The target is a DUF488 domain-containing protein from Planctomycetota.

Target sequence: MSVGIKTKSIYDEGTPGEGFRLLVMRRWPRGIRKTRIDEWDRDLSPSLGLLNDWIKKKIHFKEFKKRYVNEMRGSLQRQKIQLLAERAEKETIILLCHEEEDTYCHRKMLKELIDKCR

The starting binder, a 113-residue nanobody (VHH): DVQLVESGGGLVQPGGSLRLSCAASESISGHYSMAWYRQGPGEQRELVAVITSNGLTNYADSVKGRFTISRDNAKNMVYLLMSNLRPEDTAVYYCNRSSSGPWGQGTQVTVSS

The site on the target spans strand residues Phe20 and Glu39 to Asp41, loop residues Arg26, Ile37 and Asp38, and helical residues that include Lys34, Arg42, Asp43, Leu76, Gln79, Lys80, Leu83 and Arg87. Numbering is sequential along each chain and follows no antibody scheme. Every structure and binding outcome here is computed, with nothing measured.

Each step mutates the best design so far, called the reference, which at first is the starting nanobody.

## Step 1: p.Ser100Gly

What p.Ser100Gly is predicted to do to binding, relative to the reference, is reduce it. Ser100, in the binder's CDR3, hydrogen-bonds to target Asp43 through both backbone and side chain. Glycine removes the hydroxyl and loosens the backbone with nothing offered in return, which may be why the variant cannot be placed reliably on the target.

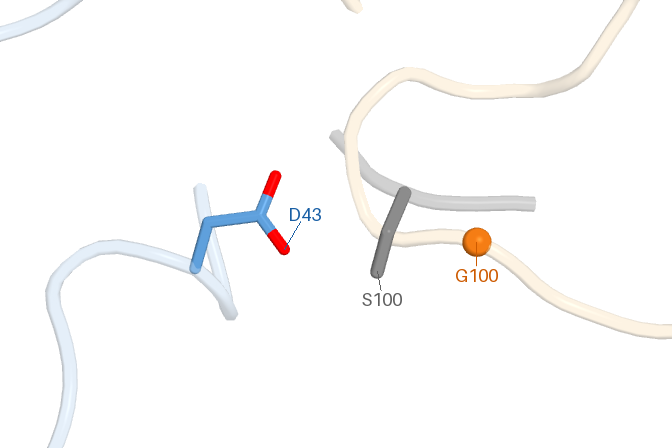
Binder p.Ser100Gly beside target Asp43, with the old side chain in gray, the new residue in orange and target residues in blue. Each close-up shows one of several predicted models, with close polar atoms joined by dashes; only those that persist from model to model count as bonds in the text.

## Step 2: p.Ser33Arg

The predicted effect of p.Ser33Arg on affinity is detrimental. Ser33 in CDR1 hydrogen-bonds to target Glu39. Arginine could in principle pair with that acid, but no dependable complex emerges. The position may need a short hydrogen-bond donor.

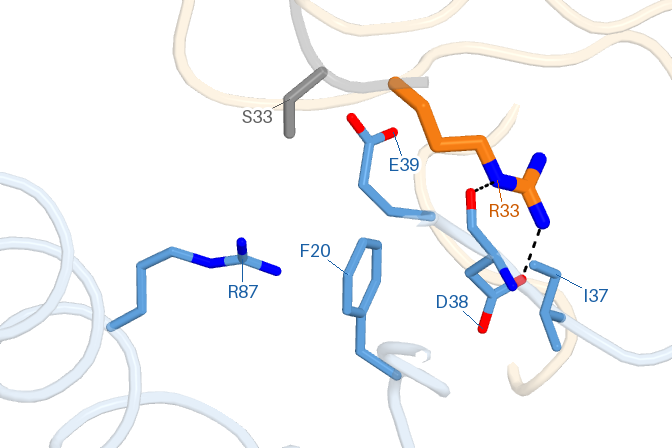
Binder p.Ser33Arg with target Phe20, Ile37, Asp38, Glu39 and Arg87.

## Step 3: p.Asn54Lys + p.Asn58Asp

The modelled consequence of p.Asn54Lys + p.Asn58Asp is weakened binding. In CDR2, Asn54 grazes target Arg87 and Glu91, while Asn58 rests against target Leu83. The variant's placement is uncertain. Lysine near an arginine and a carboxylate against a leucine are both plausible costs, but this step cannot separate them.

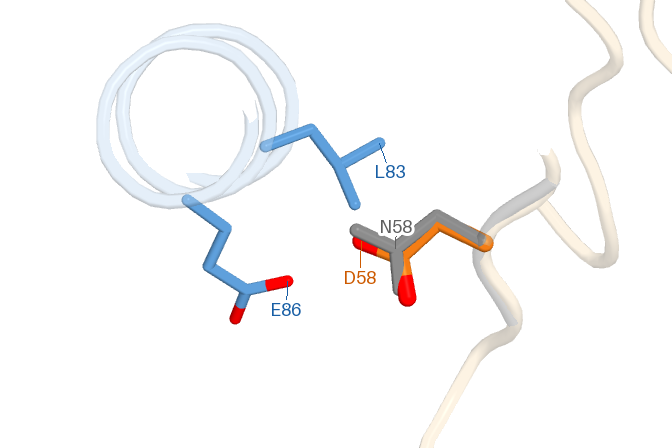
Binder p.Asn58Asp near target Leu83 and Glu86, with the variant superposed on the earlier design's pose.

## Step 4: p.Tyr32Lys + p.Ser100Trp

Together, p.Tyr32Lys + p.Ser100Trp are expected to render the binder less potent at binding the target. Tyr32 in CDR1 lightly contacts target Lys34, Asp38 and Glu39. In CDR3, tryptophan puts a bulky ring in place of the hydroxyl that bonds to target Asp43. No trustworthy binding mode results, and either mutation could be responsible.

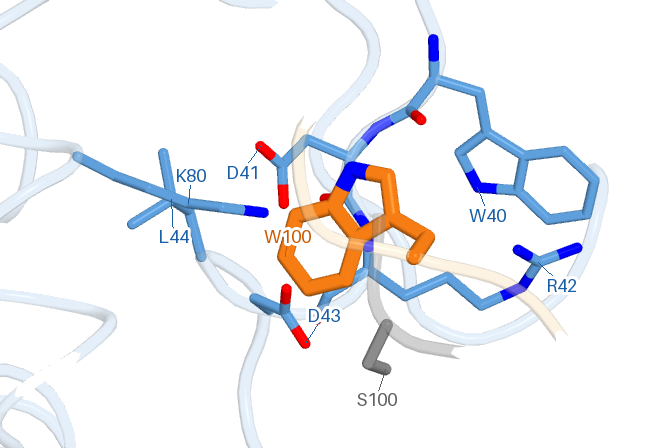
Binder p.Ser100Trp among target Trp40 to Leu44 and Lys80, overlaid on the earlier design's pose.

## Step 5: p.Tyr32Lys

On its own, p.Tyr32Lys reduces predicted binding relative to the reference. The complex is again poorly defined, so this mutation is harmful even without the tryptophan. Binder Tyr32's marginal contacts explain little, though losing the ring or bringing a positive charge toward target Lys34 could contribute.

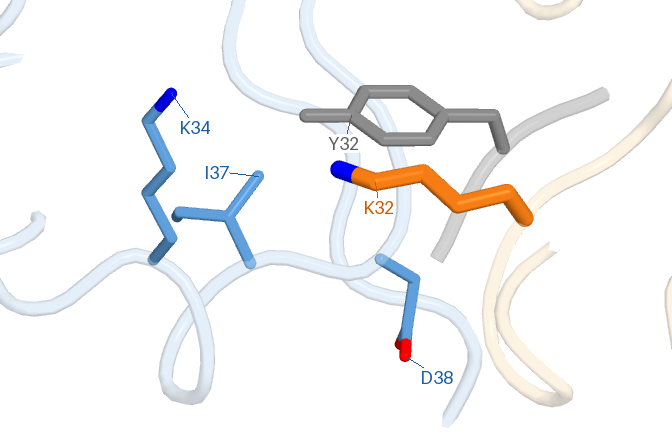
Binder p.Tyr32Lys with target Lys34, Ile37 and Asp38.

## Step 6: p.Ser98Asn

The computed effect of p.Ser98Asn on affinity is unfavorable. Ser98 in CDR3 hydrogen-bonds to target Glu39. Asparagine can also donate a hydrogen bond, yet the variant finds no convincing position on the target. A neutral amide perhaps disturbs the geometry without adding a compensating attraction.

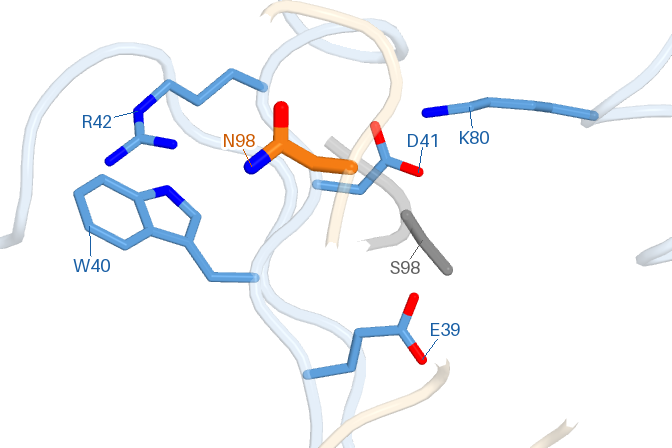
Binder p.Ser98Asn near target Glu39 to Arg42 and Lys80, overlaid on the earlier design's pose.

## Step 7: p.Ser33Gly

The expected consequence of p.Ser33Gly is weaker binding. Glycine removes the CDR1 hydroxyl that bonds to target Glu39, and the docking becomes unreliable. Since both a larger and a smaller residue fare worse, the hydroxyl itself probably matters in this arrangement.

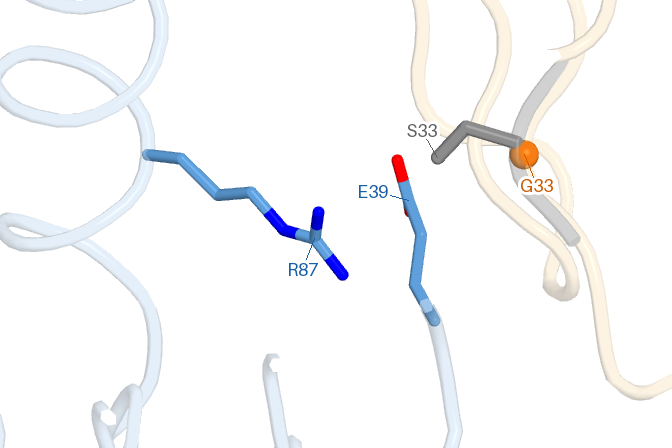
Binder p.Ser33Gly with target Glu39 and Arg87, overlaid on the earlier design's pose.

## Step 8: p.Ser98Lys

In the prediction, p.Ser98Lys renders the nanobody a less potent binder. The serine bonded to target Glu39 gives way to a long cationic side chain, whose contacts cannot be assigned with confidence. Binder Arg97 already lies close to target Arg42, so more positive charge in CDR3 may add repulsion.

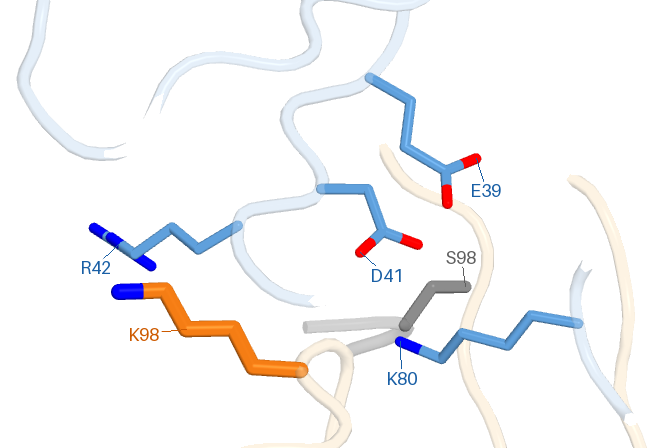
Binder p.Ser98Lys with target Glu39, Asp41, Arg42 and Lys80, overlaid on the earlier design's pose.

## Step 9: p.Ser53Lys

What p.Ser53Lys does to modelled binding is lower it. Ser53 in CDR2 only brushes target Phe20, and the variant has no well-defined pose, so the contacts leave the loss unexplained. There may be too little room for lysine.

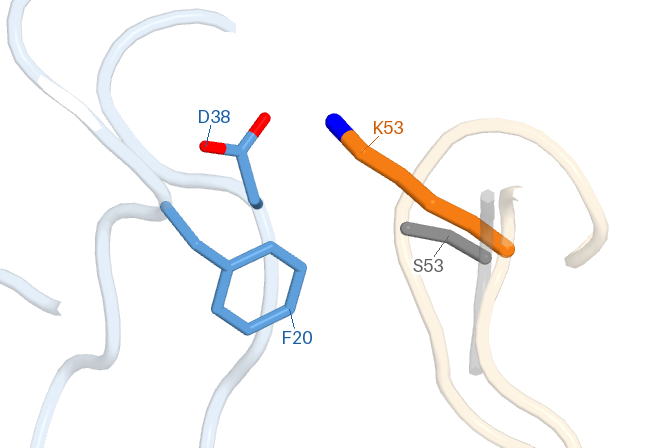
Binder p.Ser53Lys near target Phe20 and Asp38, overlaid on the earlier design's pose.

## Step 10: p.Ser33Asp

The effect of p.Ser33Asp on predicted affinity is detrimental. Aspartate replaces a hydrogen-bond donor to target Glu39 with a like charge, and no credible complex forms in the model. Arginine, glycine and aspartate all fall short at this CDR1 position, consistent with a need for a small, neutral donor.

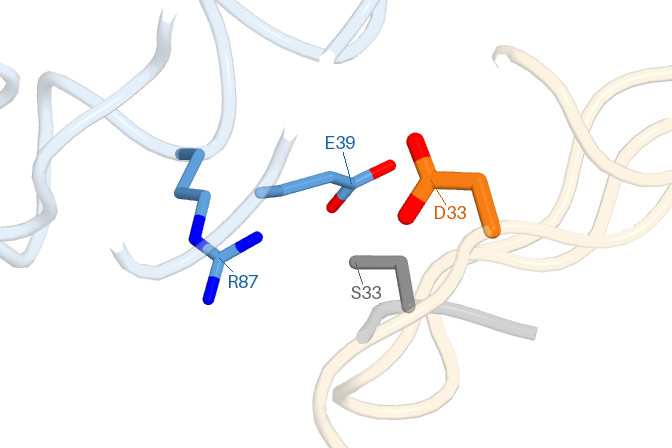
Binder p.Ser33Asp with target Glu39 and Arg87.

## Step 11: p.Thr52Glu

The computed consequence of p.Thr52Glu is weakened binding. Thr52 in CDR2 makes only glancing contact with target Arg87. Glutamate might pair with that arginine, but the structure is too uncertain to show it, and the added length or nearby target Glu39 may interfere. The starting nanobody remains the reference.

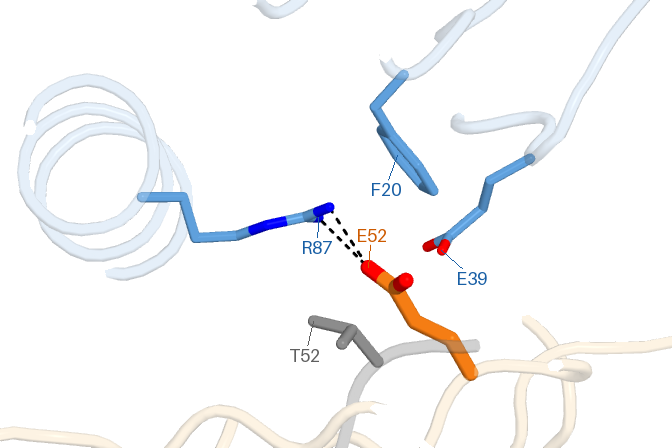
Binder p.Thr52Glu with target Phe20, Glu39 and Arg87.

## Step 12: p.Ser100Asp

The p.Ser100Asp mutation is predicted to render the binder more potent at binding the target. Binder position 100 gives up its hydrogen bonds to target Asp43 and forms a salt bridge with target Arg26. Its CDR3 neighbors take over at Asp43, Ser98 through its side chain and Ser99 through both side chain and backbone.

These gains appear to outweigh the new carboxylate's closeness to Asp43. Unlike glycine or tryptophan, aspartate offers a charge pairing in exchange for the serine's bonds. This variant becomes the reference.

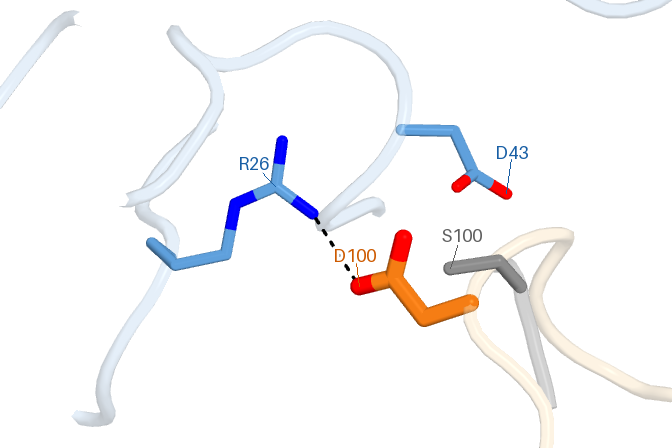
Binder p.Ser100Asp with target Arg26 and Asp43, the earlier binder superposed on the variant's pose.

## Step 13: p.Asn58Asp

Relative to the new reference, p.Asn58Asp sharply reduces predicted binding. Asn58 in CDR2 now hydrogen-bonds to target Gln79 as well as lying against Leu83, whereas the variant cannot be positioned with any assurance. Aspartate has nearly the same shape, so the likely costs are losing the amide donor and putting a charge beside a hydrophobic side chain. Asn58 stays.

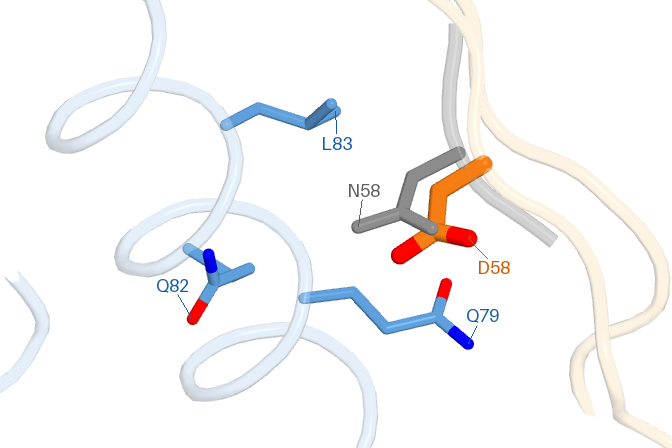
Binder p.Asn58Asp with target Gln79, Gln82 and Leu83.

## Step 14: p.Ser98Asp

The expected effect of p.Ser98Asp on affinity is strongly beneficial. This CDR3 residue trades its hydrogen bond to target Asp43 for packing and a salt bridge with target Arg42. Binder Asp98 sits near the like charge of Asp43, but binder Asp100 no longer does. In CDR2, Val50 gains packing against target Lys80, and Asn58 a hydrogen bond to target Gln82.

The contrast with asparagine and lysine suggests that negative charge is what counts here, although those were tried before Asp100 was present. The mutation is carried forward.

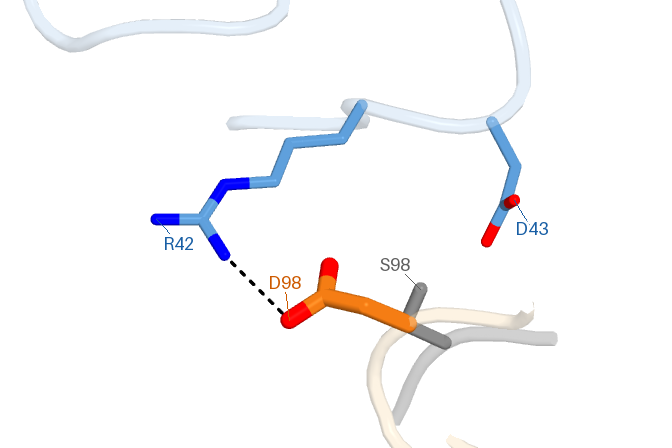
Binder p.Ser98Asp with target Arg42 and Asp43.

## Step 15: p.Asn54Asp + p.Ser99Thr

The predicted consequence of p.Asn54Asp + p.Ser99Thr is greatly strengthened binding. In CDR2, Asn54's hydrogen bond and packing with target Arg87 give way to a salt bridge from Asp54. In CDR3, Thr99 keeps the serine's hydrogen bonds to target Asp43 and, with its extra methyl group, also fits against that residue. Either change could help, and neither is tested alone. Both enter the reference.

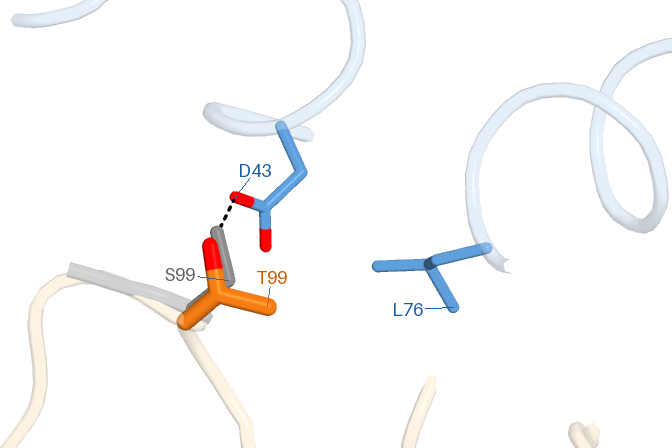
Binder p.Ser99Thr with target Asp43 and Leu76.

## Step 16: p.Gly30Met + p.Asp54Leu

As modelled, p.Gly30Met + p.Asp54Leu render the nanobody a less potent binder. In CDR1, Gly30 scarcely reaches target Asp38, whereas Met30 lies against target Lys34. In CDR2, Leu54 contacts target Phe20 and Arg87 but forfeits the salt bridge.

Elsewhere, binder Val50 gains contact with target Leu76. Binder His31 loses its packing on target Lys34, Tyr32 its hydrogen bond to that lysine, and Tyr59 its backbone hydrogen bond to target Gln79. The added nonpolar contact seems not to repay these losses, though neither mutation can be singled out. Both are dropped.

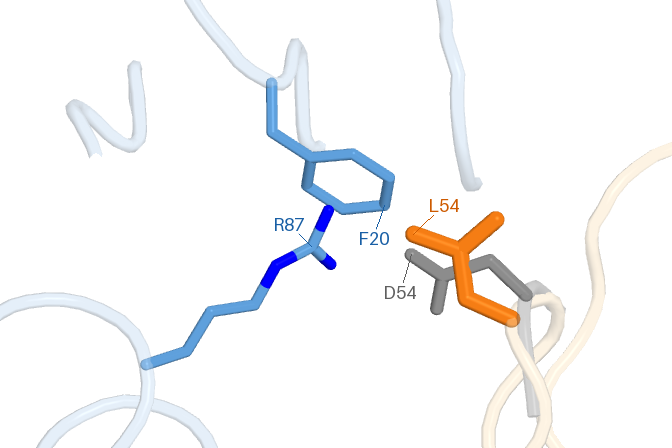
Binder p.Asp54Leu with target Phe20 and Arg87.

## The resulting design

The best design overall comes from step 15. It carries p.Asn54Asp + p.Ser98Asp + p.Ser99Thr + p.Ser100Asp, has a confidently modelled interface, and is predicted to bind far better than the starting nanobody.

Final sequence: DVQLVESGGGLVQPGGSLRLSCAASESISGHYSMAWYRQGPGEQRELVAVITSDGLTNYADSVKGRFTISRDNAKNMVYLLMSNLRPEDTAVYYCNRDTDGPWGQGTQVTVSS

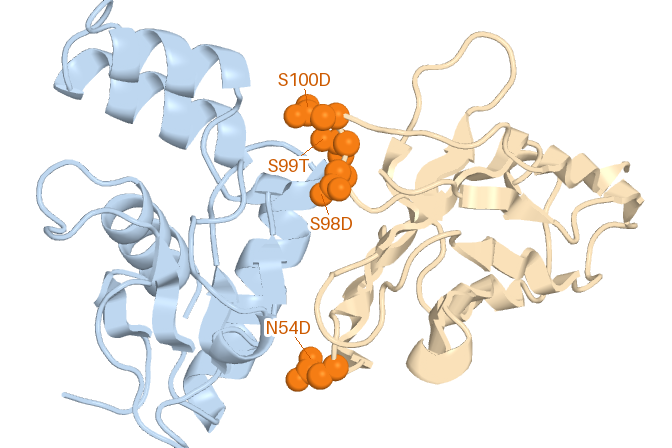
The whole final complex, with the target in pale blue, the binder in pale orange and side chains that differ from the start as orange spheres.

The predictions favor short acidic side chains facing the target's arginines: binder Asp100 at Arg26, Asp98 at Arg42 and Asp54 at Arg87. The first two are supported by single mutations, the last only together with Thr99. Between the CDR3 acids, position 99 suits a small hydroxyl residue that hydrogen-bonds to target Asp43.

The rest of the modelled interface is largely neutral on the binder's side. Asn58 supplies an amide against target Gln79 and Leu83, and the backbone of Tyr59 also bonds to Gln79. Aliphatic packing comes from framework Leu47 on target Leu76 and Gln79, and from Val50 on target Lys80. In CDR1, His31 and Tyr32 engage target Lys34 and Trp40, while in CDR2 the small Ser53 hydrogen-bonds to target Glu39. Binder Ser33 is worth keeping, although its replacements were tried only on the starting design.

The predictions disfavor lysine or arginine at binder positions 32, 33, 53 and 98, and glycine at 33 and 100. Variants with bulky hydrophobic additions also fare worse, though each carries two mutations. Acid is not welcome everywhere: it lowers predicted binding at 33 and 52, and severely at 58. It is favored where it can form a salt bridge with a target arginine.